Side-chain requirements of a minibinder directed at the copper chaperone CopZ

The target is CopZ from Pedobacter: MKLLGLDISNLKDGYCISTVTLSVLNTPGAYLMVVLPGIMVISYEPLVTSVDKIINAVTRLGYQIKKLVQQDSLTQILASMKTLKFKTNIKCAGCLARVSPNLNEIAGEDNWEVDINTPEKTLTVISDEVDERSIIFAINEAGFTADSIN

The starting design is a 67-residue minibinder: SRLREIFVNQIKGVLKMRGVDEELFKLLAKAYLEKSEIAEIRLERRGDPELEDFKELRKKFREKVNQ

Predicted starting complex, target first:
Amino acid sequence: MKLLGLDISNLKDGYCISTVTLSVLNTPGAYLMVVLPGIMVISYEPLVTSVDKIINAVTRLGYQIKKLVQQDSLTQILASMKTLKFKTNIKCAGCLARVSPNLNEIAGEDNWEVDINTPEKTLTVISDEVDERSIIFAINEAGFTADSIN
Amino acid sequence: SRLREIFVNQIKGVLKMRGVDEELFKLLAKAYLEKSEIAEIRLERRGDPELEDFKELRKKFREKVNQ
């Protein structure tokens, strides 16, 4: 079992991330662990697949791999991942639809969610480099409010 | 379902790192426990019938990580 990090150009929006995620998961012996804007972290079984096969699963969709991420950088990225929580006024599915494009772009489609079943309407965000101020700004741009509870 | 199959596959990938690189295993396990919380909140918001099974899978994963 080995770890592979890919620095990928143009891996920003939710459609692109979903498409690449499925392509990698359809590669036997590859286990997609984390997808952040611009980066994938993939574990793989070298007896079942190879770096070249995993790279081909990404590049045949038209994405460009800038470089392989060195192991020290992967460790730092994984260690820097954090969960951020915010009290919000995002109270319904229509509100979620309005804020989703901004949060998808800054955090990634699968890295945030709002629990609209709580009084606090708690937003949870997973990020490695996005700070609380940037998340609050993204929410305010969509017409909502957020207060950090971290 | 598709979500369950993806989660089970990802858990297998994390657990296979145990004994190979223990520092990376702990970082991946922590990261994926946090990431799967997002998926659980999403299942709950959607009223997905797989919620209870997903919670049980997360509980078992957390137990295996702590072994």

The site has two parts. Binder helix 1 lies against a largely nonpolar surface formed by target L22, L25 and the strand residues Y31 to M33. Helix 2 runs past target L78, M81 and I126 to an acidic stretch containing E109, D110, E113 and D115. All structures and binding effects described here are predicted by computation, and none is measured. Each mutant is compared with the parent sequence, meaning the best design up to that point. Residues belong to the binder unless assigned to the target or CopZ.

(1) Q10I+R45K replaces Q10, which hydrogen-bonds to the backbone of target L32, and R45, which pairs with target E113 and rests against L96 and I116. Predicted affinity is about the same, and the parent sequence stays. I10 lies against target Y31 and M33, while K45 keeps the salt bridge and bonds to the backbone of target V114. The new contacts may simply offset those lost.

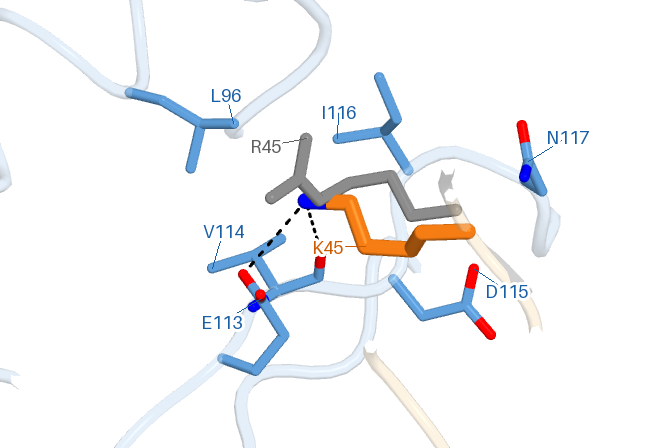
R45K near target L96, E113, V114 and I116, with the old side chain gray, the new one orange and target residues blue. Only one of the repeated predictions is pictured each time, with dashes for its possible hydrogen bonds; the text counts only contacts that most of the models share.

(2) In K12L+K35M, the outgoing K12 only grazes target Y31, whereas K35 hydrogen-bonds to target N111 and contacts I126. The result is a large predicted loss. No reliable binding arrangement emerges, so the new contacts are unknown. Removing the polar tip of K35 is a plausible cause, although the swaps cannot be separated.

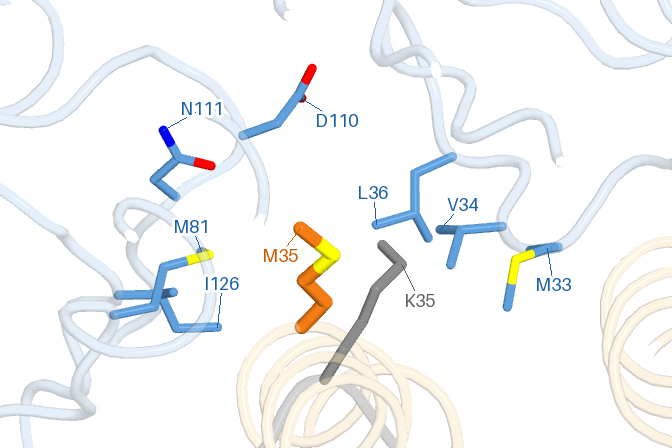
K35M among target M33, V34, D110, N111 and I126.

(3) A31I enlarges a helix 2 alanine that touches target M81. This single swap is expected to help and enters the parent sequence. I31 still meets target M81, probably filling the space more fully. Elsewhere, N9 and Y32 gain backbone hydrogen bonds to target L32 and M33, while Q10 loses its own and E37 loses a salt bridge to target K85.

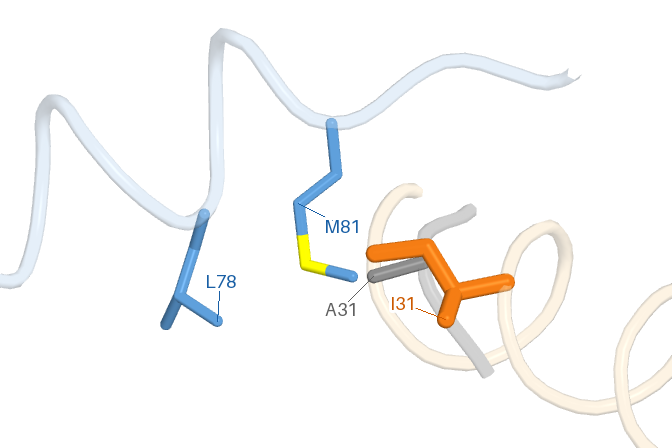
A31I beside target L78 and M81.

(4) K35S+E37L removes a lysine engaging target D110, N111 and I126, together with a glutamate that now scarcely reaches target K85. Predicted affinity is lower. Neither replacement makes much contact, and a new salt bridge from E34 to target K85 apparently does not compensate. Serine is probably too short to reach the lysine's partners.

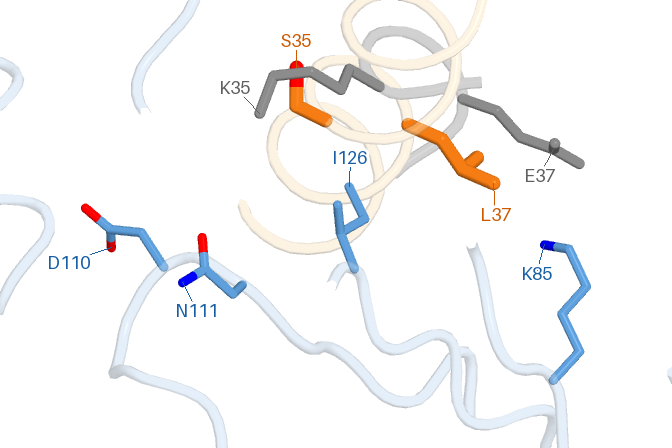
K35S+E37L with target K85, D110, N111 and I126.

(5) V20E+I41Q alters a loop valine that brushes target M1 and a helix 2 isoleucine lying on target E113 and D115. The pair is predicted to stabilize the complex, and both swaps are carried forward. E20 hydrogen-bonds to the backbone of target M1, while Q41 makes little contact. The benefit could come from the new bond, from removing a nonpolar group beside two carboxylates, or both.

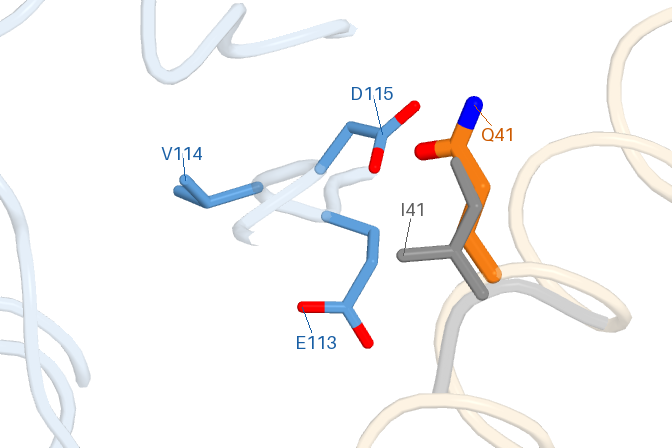
I41Q next to target E113, V114 and D115.

(6) K12R+R45D changes K12, which rests on target Y31, and R45, the salt-bridge partner of target E113. The mutant is expected to hurt binding. R12 preserves the tyrosine contact, but D45 brings negative charge close to target E113 and D115. Repulsion likely outweighs its new hydrogen bond to target N117.

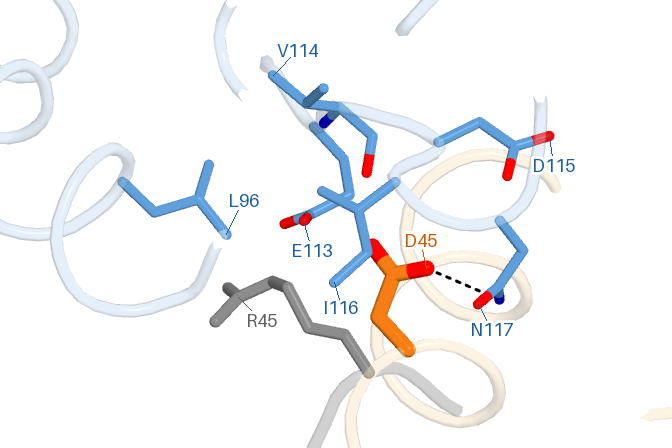
R45D with target E113, D115, I116 and N117.

(7) V14A+R42M shortens a valine in marginal contact with target M33 and replaces R42, which bonds to the backbone of target E109 and W112 and forms salt bridges with D110 and E113. A predicted loss follows. A14 remains marginal, and M42 settles against target W112, E113, T124 and I126. Such packing seems a poor substitute for the polar network.

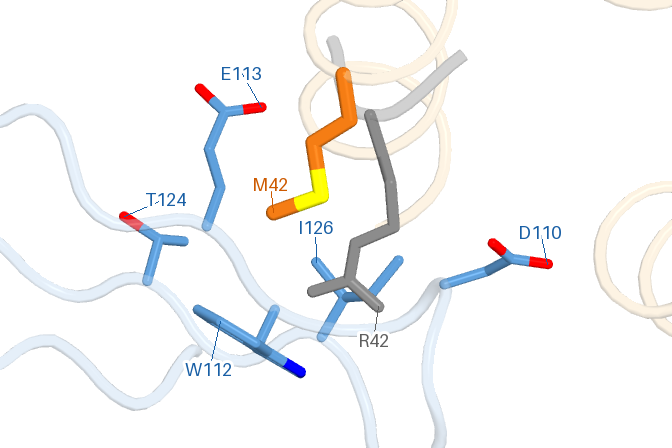
R42M near target D110, W112, E113 and I126, with the parent binder overlaid on the mutant's pose.

(8) E20Q+R42K makes conservative swaps at the loop contact with target M1 and the arginine facing the acidic stretch. Together they are predicted to destabilize the complex. Q20 retains the glutamate's contacts, and K42 keeps both backbone bonds and the bridge to target E113, but not that to D110. Either the missing bridge or the neutralized loop residue could be responsible.

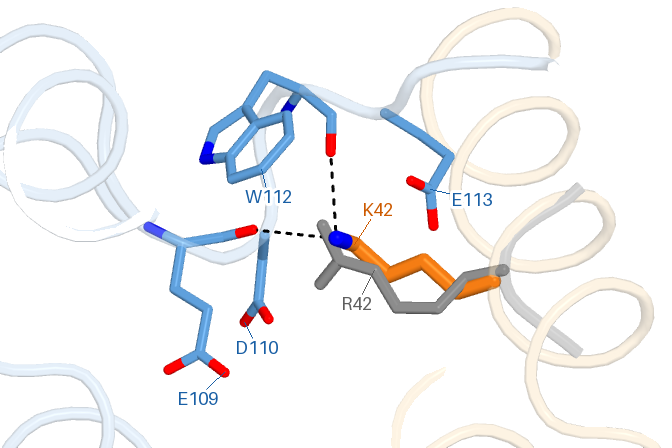
R42K facing target E109, D110, W112 and E113.

(9) N9Q+K35I lengthens N9, which bonds to the backbone of target A30 and L32, and replaces K35, which bonds to target D110 and N111. Predicted affinity is much lower, and the binder cannot be placed with confidence. Glutamine may overreach the strand and isoleucine lacks a polar tip, so two anchors may be disturbed at once.

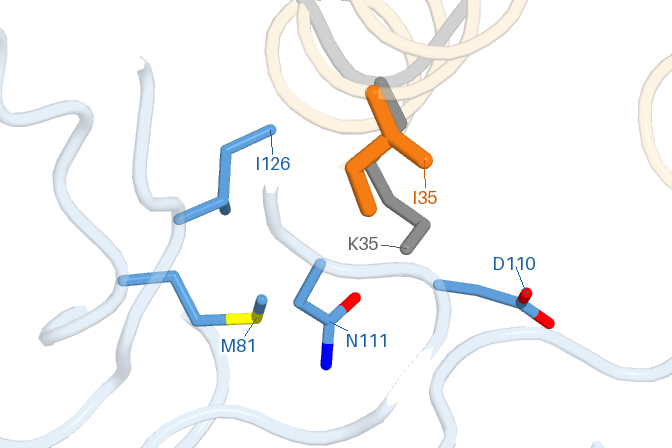
K35I near target D110, N111 and I126, with the mutant overlaid on the parent binder's pose.

(10) K35F+E44Q exchanges the same lysine along with E44, which hydrogen-bonds to target N117. The predicted loss is large. The binder sits differently, with F35 among target V34, I39, V41, I77, L78 and M81, and Q44 without a lasting partner. The ring may draw the binder toward this nonpolar patch at the expense of its original fit.

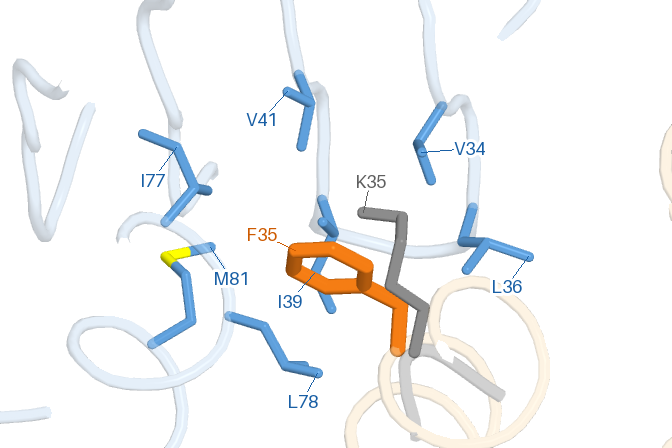
K35F among target V34, I39, V41, L78 and M81, with the parent binder overlaid on the mutant's pose.

(11) Q10S+M17Y acts on helix 1, where Q10 skims target L32 and M33, and M17 leans on target M1. This mutant brings a predicted gain and becomes the parent sequence. S10 bonds to the backbone of target L32, while Y17 keeps the methionine's contact and adds a hydrogen bond to target S43. Either new hydroxyl could account for the improvement.

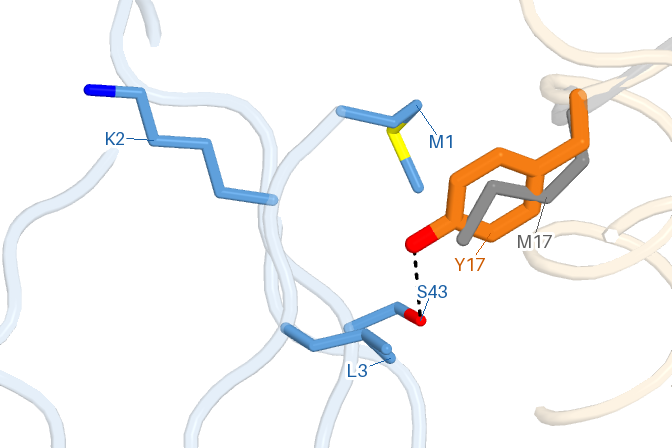
M17Y beside target M1, K2, L3 and S43.

(12) R2A+V14F trims an arginine touching target S18 and D110 and enlarges the valine near target M33. Predicted binding is essentially unchanged, so neither swap is kept. A2 has no consistent partner and F14 presses on target M33, while Y17 trades target M1 and S43 for L3 and M33. Gains and losses appear to cancel.

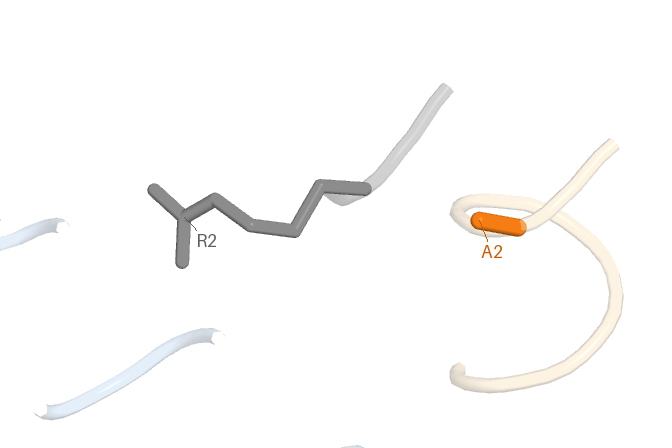
R2A with the parent binder overlaid on the mutant's pose and no target residue near enough to draw.

(13) L27F+R45K replaces the leucine against target L78 and A79 and the arginine contacting target L96, E113 and I116. The combination is expected to hurt. F27 retains only target A79, and K45 keeps its salt bridge but exchanges nonpolar contacts for a backbone bond to target V114. Since R45K appears tolerated in mutant 1, an ill-fitting ring is the likelier cause, though this is not isolated.

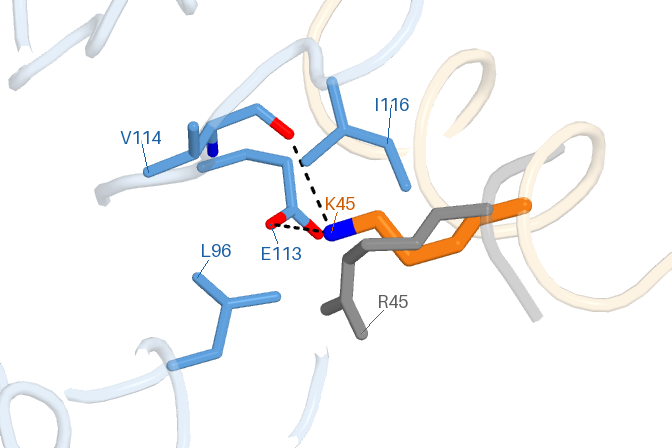
R45K alongside target L96, E113, V114 and I116.

(14) S10M+K35L puts nonpolar side chains in place of two that hydrogen-bond to target L32 and N111, respectively. Predicted affinity falls. M10 and L35 still touch target L32 and I126, but both bonds are gone, suggesting that contact alone is not enough at one or both positions.

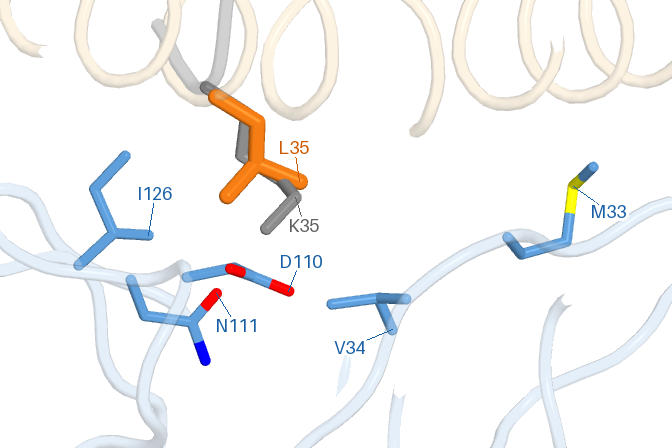
K35L with target M33, V34, N111 and I126.

(15) Y17H alone changes the ring that contacts target M1 and bonds to S43. No appreciable change in affinity is predicted, and tyrosine stays. H17 reproduces these contacts, which suggests that either polar aromatic side chain can serve here.

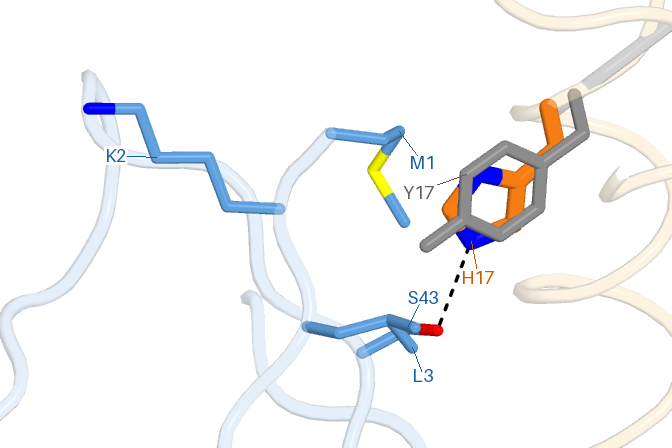
Y17H near target M1, K2, L3 and S43.

(16) I31P+R42Y replaces the isoleucine on target M81 and the arginine bonded to the acidic stretch. The swaps are predicted to destabilize the complex severely. P31 still touches target M81, but Y42 merely lies against target E113, without the hydrogen bonds or salt bridges. Proline may also distort helix 2.

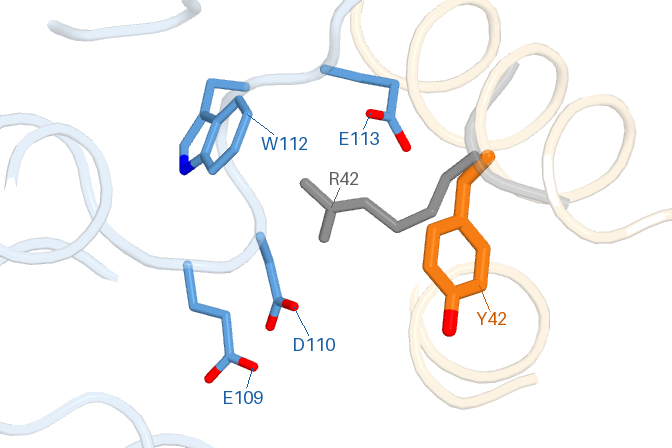
R42Y beside target E109, D110, W112 and E113.

(17) Y32V+R42K removes a tyrosine that contacts target M33 and bonds to its backbone, and shortens the arginine bridging target D110 and E113. Predicted affinity is higher, and both swaps join the parent sequence. V32 hardly reaches the target, while K42 keeps the bonds to target E109 and W112 and the E113 bridge. E5, Y17 and K35 gain contacts with target L25, K2 and V34, respectively. Because R42K accompanies a predicted loss in mutant 8, the smaller V32 may be what lets the binder settle, but the local contacts do not explain the gain.

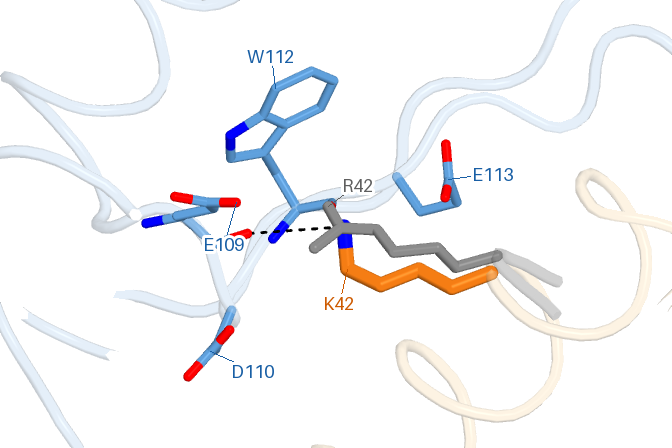
R42K among target E109, D110, W112 and E113.

(18) R2W+E44Q changes R2, now resting on target L22, and E44, which lies near the like-charged target D115. The predicted effect is neutral, leaving the parent sequence in place. W2 touches the same leucine, and Q44 sheds the charge while making little contact. Neither position seems to contribute much.

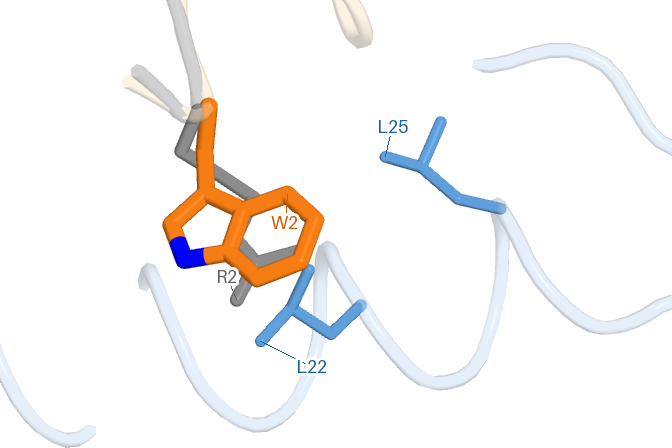
R2W next to target L22 and L25.

The best design is mutant 17, which carries Q10S+M17Y+V20E+A31I+Y32V+I41Q+R42K relative to the start. Its predicted binding is far better than that of the starting design, and its interface is modelled with confidence. Its sequence is: SRLREIFVNSIKGVLKYRGEDEELFKLLAKIVLEKSEIAEQKLERRGDPELEDFKELRKKFREKVNQ

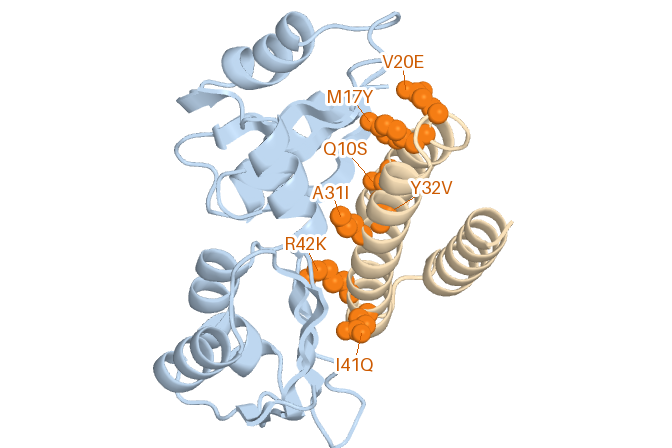
The final complex, with CopZ pale blue, the binder pale orange and side chains that differ from the start as orange spheres.

Taken together, the predictions favor a binder that combines hydrogen bonds to the CopZ backbone with compact nonpolar packing. On helix 1 and the following loop, this means short polar side chains at 9 and 10 for target A30 and L32, tyrosine or histidine at 17 near target M1 and S43, and glutamate at 20 for the target's amino terminus. On helix 2, aliphatic L24, L27, L28, I31 and I38 cover the nonpolar surface, and valine suffices at 32. Only isoleucine at 31, against target L78 and M81, has a predicted benefit isolated by a single swap. Positions 2 and 44 appear permissive.

Toward the acidic stretch, the predictions favor arginine or lysine at 42 and 45, both pairing with target E113, and accommodate neutral glutamine at 41. They also favor keeping K35, which in the final model bonds to the backbone of target M33. Every mutant lacking it shows a predicted loss, although each carries a second swap. The changes to avoid are therefore short or nonpolar side chains at 35, uncharged ones at 42, negative charge at 45, and probably proline at 31 or a bulky ring at 27.